# Swaps in a minibinder against ribosomal protein mL49

The target is large ribosomal subunit protein mL49 from Agaricomycetes.

Target sequence: MASPTTASIQPLKQLPYLIRRNANSNLPVYTDIRNAGTRHLLNVRNVEGDIDALARDISSSLFPANTSEATKMRIHTIRSRHLVIQGGRWKNEVMDWLQKRGF

Starting binder sequence: SIEELLREWAREVARRLSRRERREFEDIFELFLKNELRDFRRSPSRSEEDFKRMADEIMEDMLGVFKNILGGRGAEERVRELRRMWRRLRGQ

Structure prediction before any mutation:
């Protein structure tokens, strides 16, 4: 790599997945609260590429290890199209996590 | 209506699951249906055929959920059976 161009720029993180924003330019993170407020679901749609890698990355880094959130969180992938996250009201946390990664 | 048929189908799928598995399946079903209905209502010129295609996609997504819950044991044959059930309900 040419040294002048790399001296001021960190290497770009190349992710094996992509999340496209919806038609309103929002991240496609949707939430629902079930059973009188005791069950919380998040759905991340429009995932392209390796959705299992996305699931692993969120599972390992959304919350610090040793937190109750990290132990409660369950993540499912469906048809390589949907990520469903269970265990808490975490829409803002997931949106922030995605934004930090450039989505 | 197609929504009523989809809910009937989802109930039949859920009956094949244990009580704990059924709750998970039904929670995800309502999440997907709620989101799709919200998006559909934002597009008031959509046709009945568009609504039917939406229902087909939800059904296929929920077969994916069902397959994940089963963990692979006999899942493909049961998925095919449940897909045939949907086609019968929708075609009538």
């Amino acid at each position: 790599m040419a040294s002048p161009t790399t001296a001021s720029i960190q290497p770009l993180k190349q992710l094996p997945y992509l999340i496209r924003r919806n038609a309103n330019s929002n991240l496609p993170v949707y939430t629902d609260i079930r059973n009188a407020g005791t069950r919380h679901l998040l759905n991340v749609r429009n995932v392209e590429g390796d959705i299992d890698a996305l699931a692993r990355d969120i599972s390992s880094s959304l919350f610090p290890a040793n937190t109750s959130e990290a132990t409660k969180m369950r993540i499912h992938t469906i048809r390589s199209r949907h990520l469903v996250i269970q265990g808490g009201r975490w829409k803002n946390e997931v949106m922030d996590w995605l934004q930090k990664r450039g989505f | 209506s197609i929504e009523e048929l989809l809910r009937e189908w989802a109930r039949e799928v859920a009956r094949r699951l244990s009580r704990r598995e059924r709750r998970e399946f039904e929670d995800i079903f309502e999440l997907f249906l709620k989101n799709e209905l919200r998006d559909f209502r934002r597009s008031p010129s959509r046709s009945e055929e568009d609504f039917k295609r939406m229902a087909d996609e939800i059904m296929e997504d929920m077969l994916g959920v069902f397959k994940n819950i089963l963990g692979g044991r006999g899942a493909e044959e049961r998925v095919r059976e449940l897909r045939r059930m949907w086609r019968r309900l929708r075609g009538q």

All structures here are generated by a model, and all effects on binding are predicted from them rather than measured.

## Round 1: F32V

Binder Phe32, in helix 2, rests against target Asn43, Ile78, His82 and Val84. How does the smaller valine compare?

Result: The variant far outperforms the start in silico and becomes the running best. Val32 touches only target Ile78, while binder Glu24 and Ile28 gain contacts with target Gln86, and binder Glu36 pairs with target Arg79. Some helix 3 contacts are lost, but removing the bulky ring may let helix 2 settle better against the target's strands.

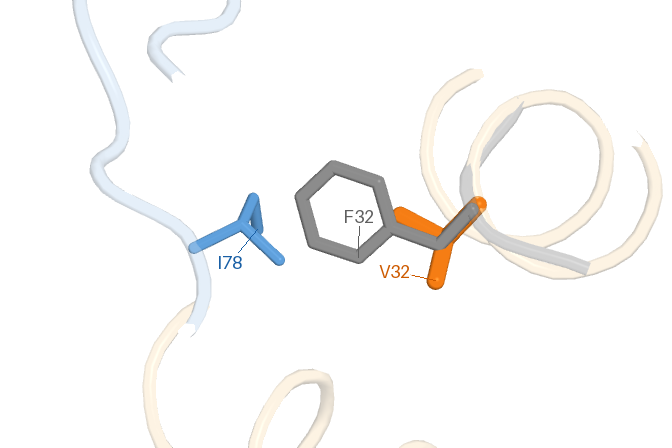
F32V beside target Ile78, with the old binder laid onto the new pose: old side chain gray, new one orange, target residues blue. Throughout, dashed lines are the polar contacts of just the one model drawn; the text counts only contacts that most of the models share.

## Round 2: N68R

In helix 3, binder Asn68 hydrogen-bonds to target His76 and the backbone of target Ile75. What does arginine do here?

Result: The swap is predicted to be harmful and is dropped. Arg68 still lies against His76 but makes neither hydrogen bond. The short amide probably suits the spacing to this strand better.

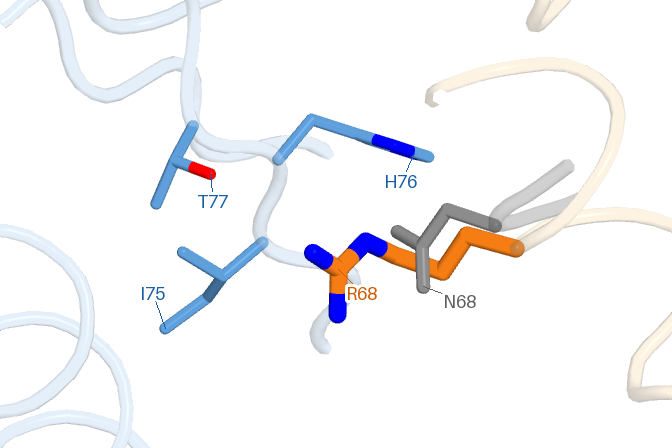
N68R beside target Ile75, His76 and Thr77.

## Round 3: E30F and N68R

Binder Glu30, in helix 2, touches target Arg34, and binder Asn68 bonds to target Ile75 and His76. What if phenylalanine at 30 accompanies arginine at 68?

Result: The pair underperforms the running best in silico. Phe30 keeps the Arg34 contact, and binder Asp27 gains a salt bridge to that arginine. The hydrogen bonds at 68 are again missing, which is the likely cost.

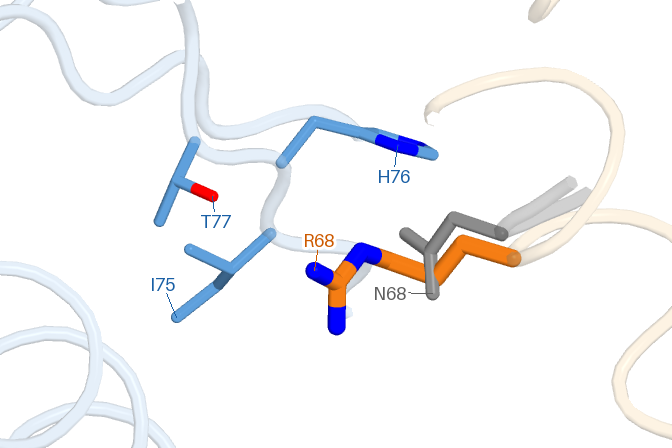
N68R in the double variant, with target Ile75, His76 and Thr77.

## Round 4: E36Y and V65T

Binder Glu36, in helix 2, forms a salt bridge with target Arg79, while binder Val65, in helix 3, leans on target His76. How do tyrosine and threonine fare?

Result: Together they are predicted to be damaging, and neither is kept. Tyr36 has no steady partner, and Thr65 only grazes target His76 and Ile78. Binder Glu24 and Glu57 also lose their bonds to target Gln86 and Arg79, respectively. Lost charge pairing may matter, though either swap could be responsible.

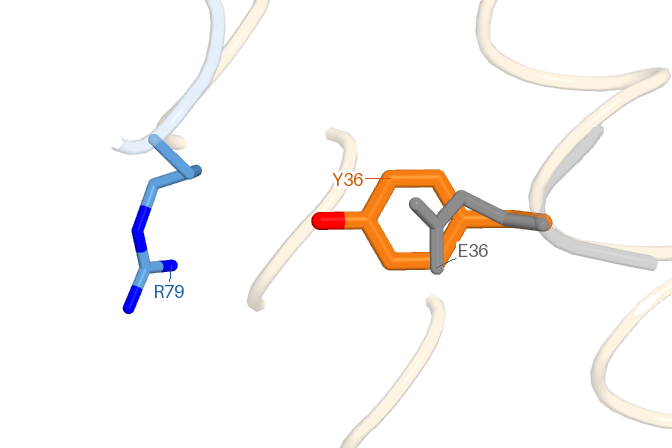
E36Y beside target Arg79.

## Round 5: D61Q and I69N

In helix 3, binder Asp61 touches target Ile78 and holds target Arg79 through a salt bridge and a hydrogen bond to its backbone. Binder Ile69 brushes target Arg74 and His76. What happens with neutral amides at both positions?

Result: This variant underperforms by a wide margin in silico. Gln61 stays against Ile78 and Arg79 without either polar bond, and Asn69 only skims His76. Binder Glu24 and Asn68 lose hydrogen bonds too. Removing the charge at 61 is a plausible cause, but the polar residue at 69 may contribute.

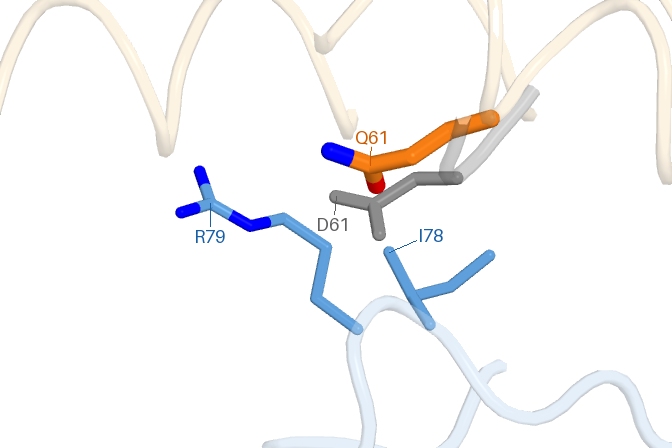
D61Q beside target Ile78 and Arg79.

## Round 6: I28M

Binder Ile28, in helix 2, sits against target His76 and Gln86. How does the longer, unbranched methionine compare?

Result: The swap is predicted to be helpful and joins F32V in the running best. Met28 keeps both contacts and adds target Ile78 and Val84. Its flexible chain probably reaches a nonpolar patch that isoleucine covers less well.

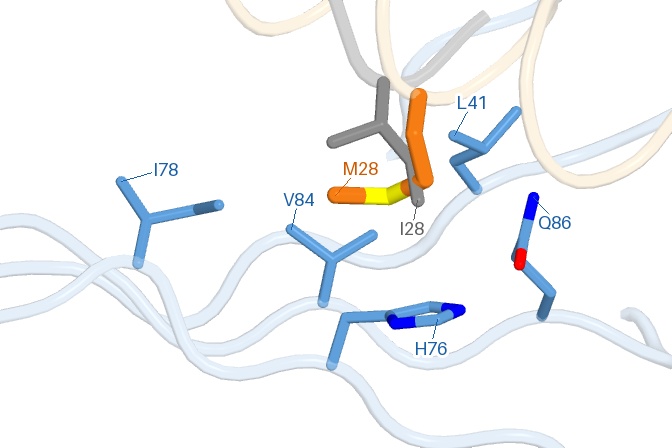
I28M among target Leu41, His76, Ile78, Val84 and Gln86.

## Round 7: M28W and E57S

Binder Met28 spans target His76, Ile78, Val84 and Gln86, whereas binder Glu57, in helix 3, now has no steady target contact. What follows from tryptophan at 28 and serine at 57?

Result: The combination is predicted to be severely damaging. The binder cannot be placed reliably on the target, so its contacts are unknown. Tryptophan may be too bulky for this site, although its effect is not separated from that of serine.

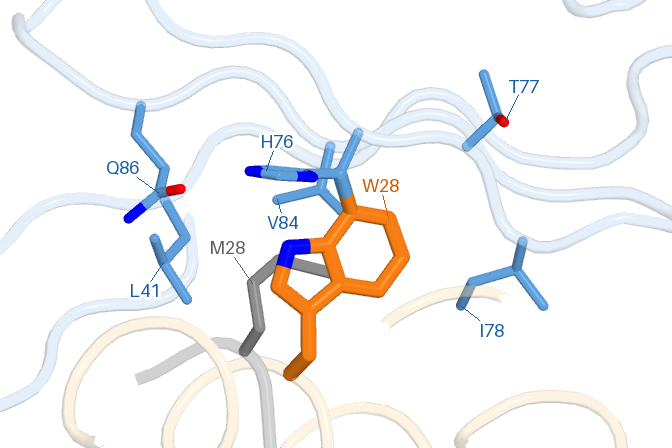
M28W near target Leu41, His76, Ile78, Val84 and Gln86.

## Round 8: L31R

Binder Leu31, in helix 2, lies against target Asp32, Leu41 and Val84. What is the effect of arginine?

Result: In silico, it greatly underperforms the running best, and the binding arrangement becomes uncertain. Despite the nearby aspartate, a charged group is probably costly against the two nonpolar target residues.

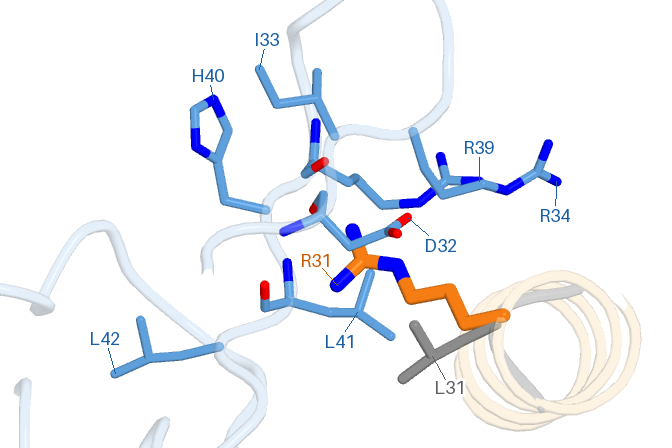
L31R laid onto the earlier design's pose, near target Asp32, Arg34, Arg39 and Leu41.

## Round 9: V65E

Binder Val65 offers a small nonpolar surface to target His76. How does glutamate fare in its place?

Result: The swap is predicted to be very harmful, and no dependable model of the complex emerges. A carboxylate here may be partly buried without a compensating partner.

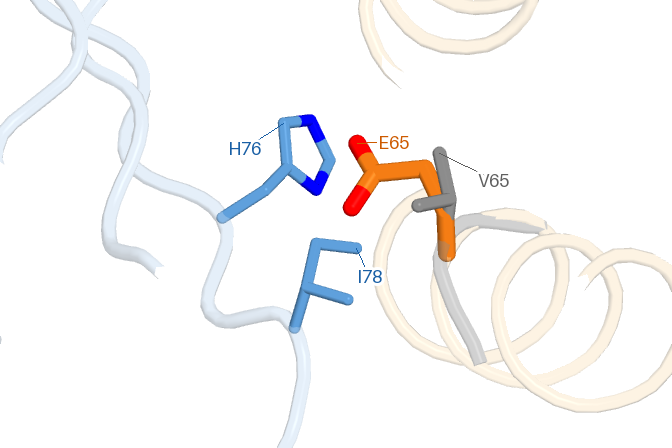
V65E laid onto the earlier design's pose, beside target His76 and Ile78.

## Round 10: I69S

Binder Ile69 makes only glancing contact with target Arg74 and His76. What does serine change?

Result: Serine is predicted to be highly damaging, leaving the binder's placement unresolved. The light contacts of isoleucine do not explain so large an effect. It may support the binder's own helical packing, which would also fit the outcome with asparagine in round 5.

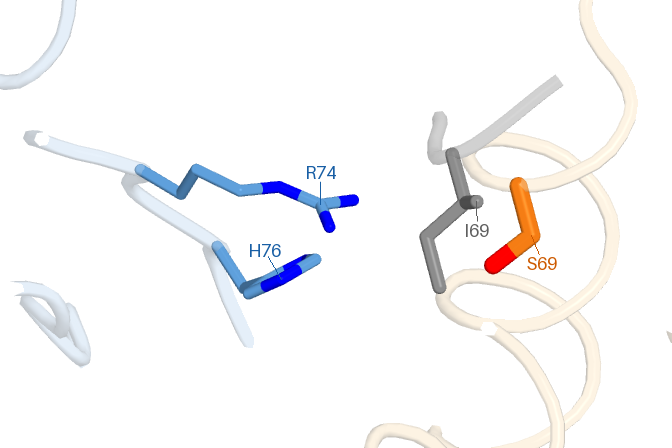
I69S near target Arg74 and His76.

## Round 11: E57P

Binder Glu57 has no lasting partner on the target. How does proline compare at this helix 3 position?

Result: The variant underperforms in silico, so the running best stands. Pro57 makes only faint contact with target Arg79. Proline lacks the backbone hydrogen used in helical bonding and probably disturbs the helix.

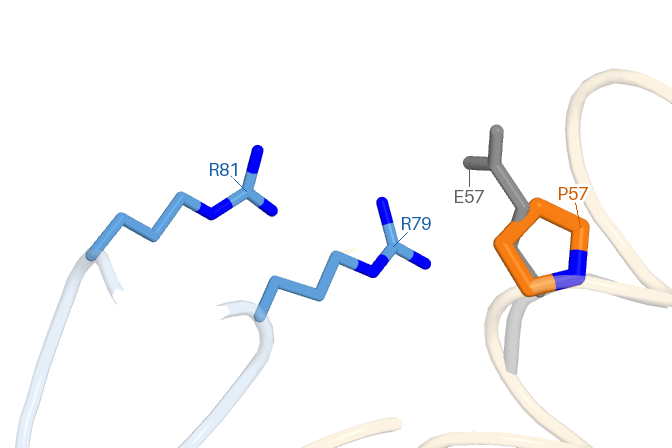
E57P near target Arg79 and Arg81.

## Round 12: R38K and V65L

Binder Arg38, in helix 2, sits near the like charge of target Arg45, and binder Val65 touches target His76. What do lysine and leucine do?

Result: The pair is predicted to be strongly harmful, with no trustworthy placement on the target. Lysine preserves the charge, so crowding by Leu65 is a plausible but unisolated cause. Together with the threonine and glutamate variants, this suggests that position 65 favors a side chain both small and nonpolar.

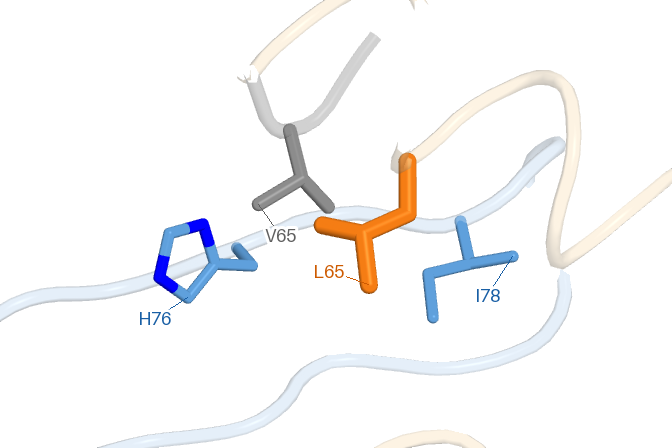
V65L beside target His76 and Ile78.

## Round 13: R23A and D27R

In helix 2, binder Arg23 lies near the like charge of target Arg39. Binder Asp27 forms a salt bridge with Arg39 and touches target Arg34 and Leu41. What happens with alanine at 23 and arginine at 27?

Result: The variant underperforms heavily in silico, and its contacts cannot be assigned with confidence. Arg27 would replace a salt bridge with a positive charge near two target arginines, probably outweighing any relief from removing Arg23. Neither swap is tested alone.

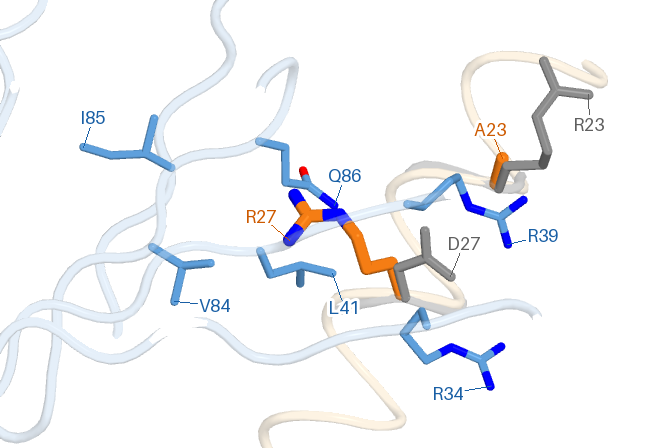
D27R and R23A laid onto the earlier design's pose, near target Arg34, Arg39, Leu41 and Gln86.

## Round 14: N35L and E57L

Binder Asn35, in helix 2, only skims target Asn43, Arg45 and His82, and binder Glu57 has no steady contact. How does leucine at both positions fare?

Result: The two swaps are predicted to be advantageous, and both enter the running best. Leu35 rests against target His82, and Leu57 against target Arg79. A histidine ring and the carbon chain of an arginine both offer surfaces that leucine can cover. That may explain the gain, though neither swap can be credited alone.

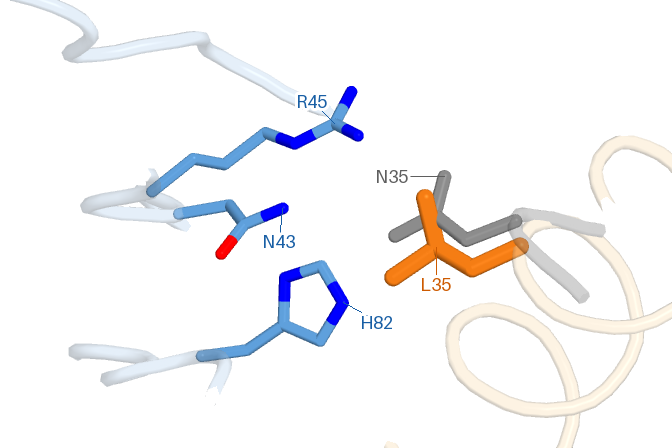
N35L beside target Asn43, Arg45 and His82.

## Round 15: M28V and E36Q

Binder Met28 covers target His76, Ile78, Val84 and Gln86, and binder Glu36 now pairs with target Arg79 and Arg81. What do valine and glutamine change?

Result: This pair is predicted to be harmful and is not kept. Val28 only grazes the patch, and Gln36 just reaches Arg79. Binder Leu35 loses target His82, and binder Asp39 loses its salt bridge to Arg81. Shorter reach and lost charge may both contribute.

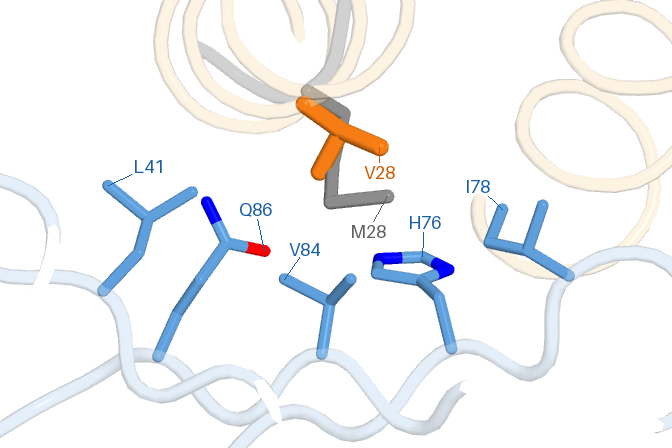
M28V among target Leu41, His76, Ile78, Val84 and Gln86.

## Round 16: E24V

Binder Glu24, in helix 2, forms a salt bridge with target Arg74 and hydrogen-bonds to target His76, while its backbone bonds to target Gln86. How does valine compare?

Result: Valine sharply underperforms the running best in silico. Only the backbone bond to Gln86 remains, so the loss probably comes from the two polar interactions that need the carboxylate.

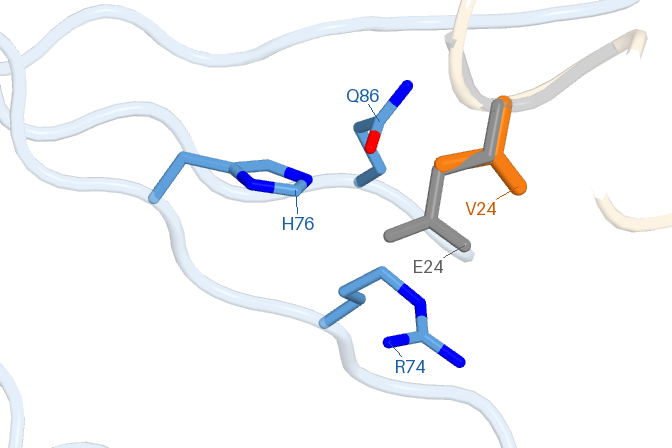
E24V beside target Arg74, His76 and Gln86.

## The design with I28M, F32V, N35L and E57L

The overall best is the design from round 14. It far outperforms the start in silico, and its interface is predicted with confidence.

Final binder sequence: SIEELLREWAREVARRLSRRERREFEDMFELVLKLELRDFRRSPSRSEEDFKRMADLIMEDMLGVFKNILGGRGAEERVRELRRMWRRLRGQ

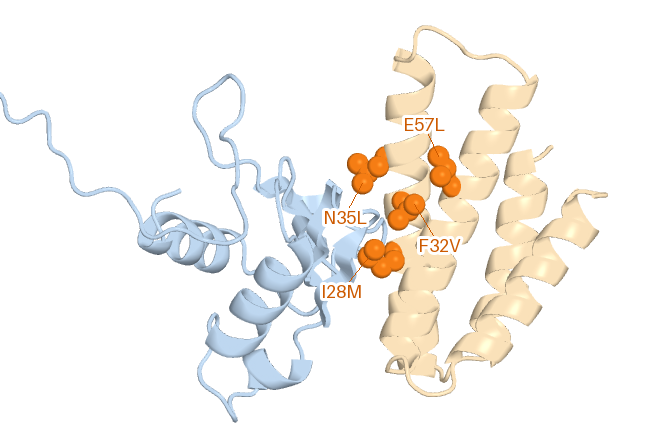
The whole final complex, with the target pale blue, the binder pale orange and the side chains that differ from the start as orange spheres.

## What this target wants from a binder

The predictions favor a nonpolar center of moderately sized side chains. Binder Met28, Leu31 and Val32 together cover target Leu41, Ile78 and Val84, with flexible reach preferred at 28 and valine much preferred to phenylalanine at 32. Binder Val65 and Ile69 lie against target His76. Leucines at 35 and 57, favored as a pair, extend the contact to target His82 and Arg79.

Around this center, the models favor acidic binder residues facing the target's arginines: Glu24 with Arg74, Asp27 with Arg39, Glu36 with Arg79 and Arg81, and Asp61 with Arg79. Only Glu24 is tested alone, so the evidence for the others is less direct. At binder position 68, asparagine supplies hydrogen bonds that arginine does not.

The predictions argue against large aromatic rings at 28 or 32, charges at 31 or 65, a small polar residue at 69, proline at 57, and neutralizing or reversing the acids that pair with the target's arginines.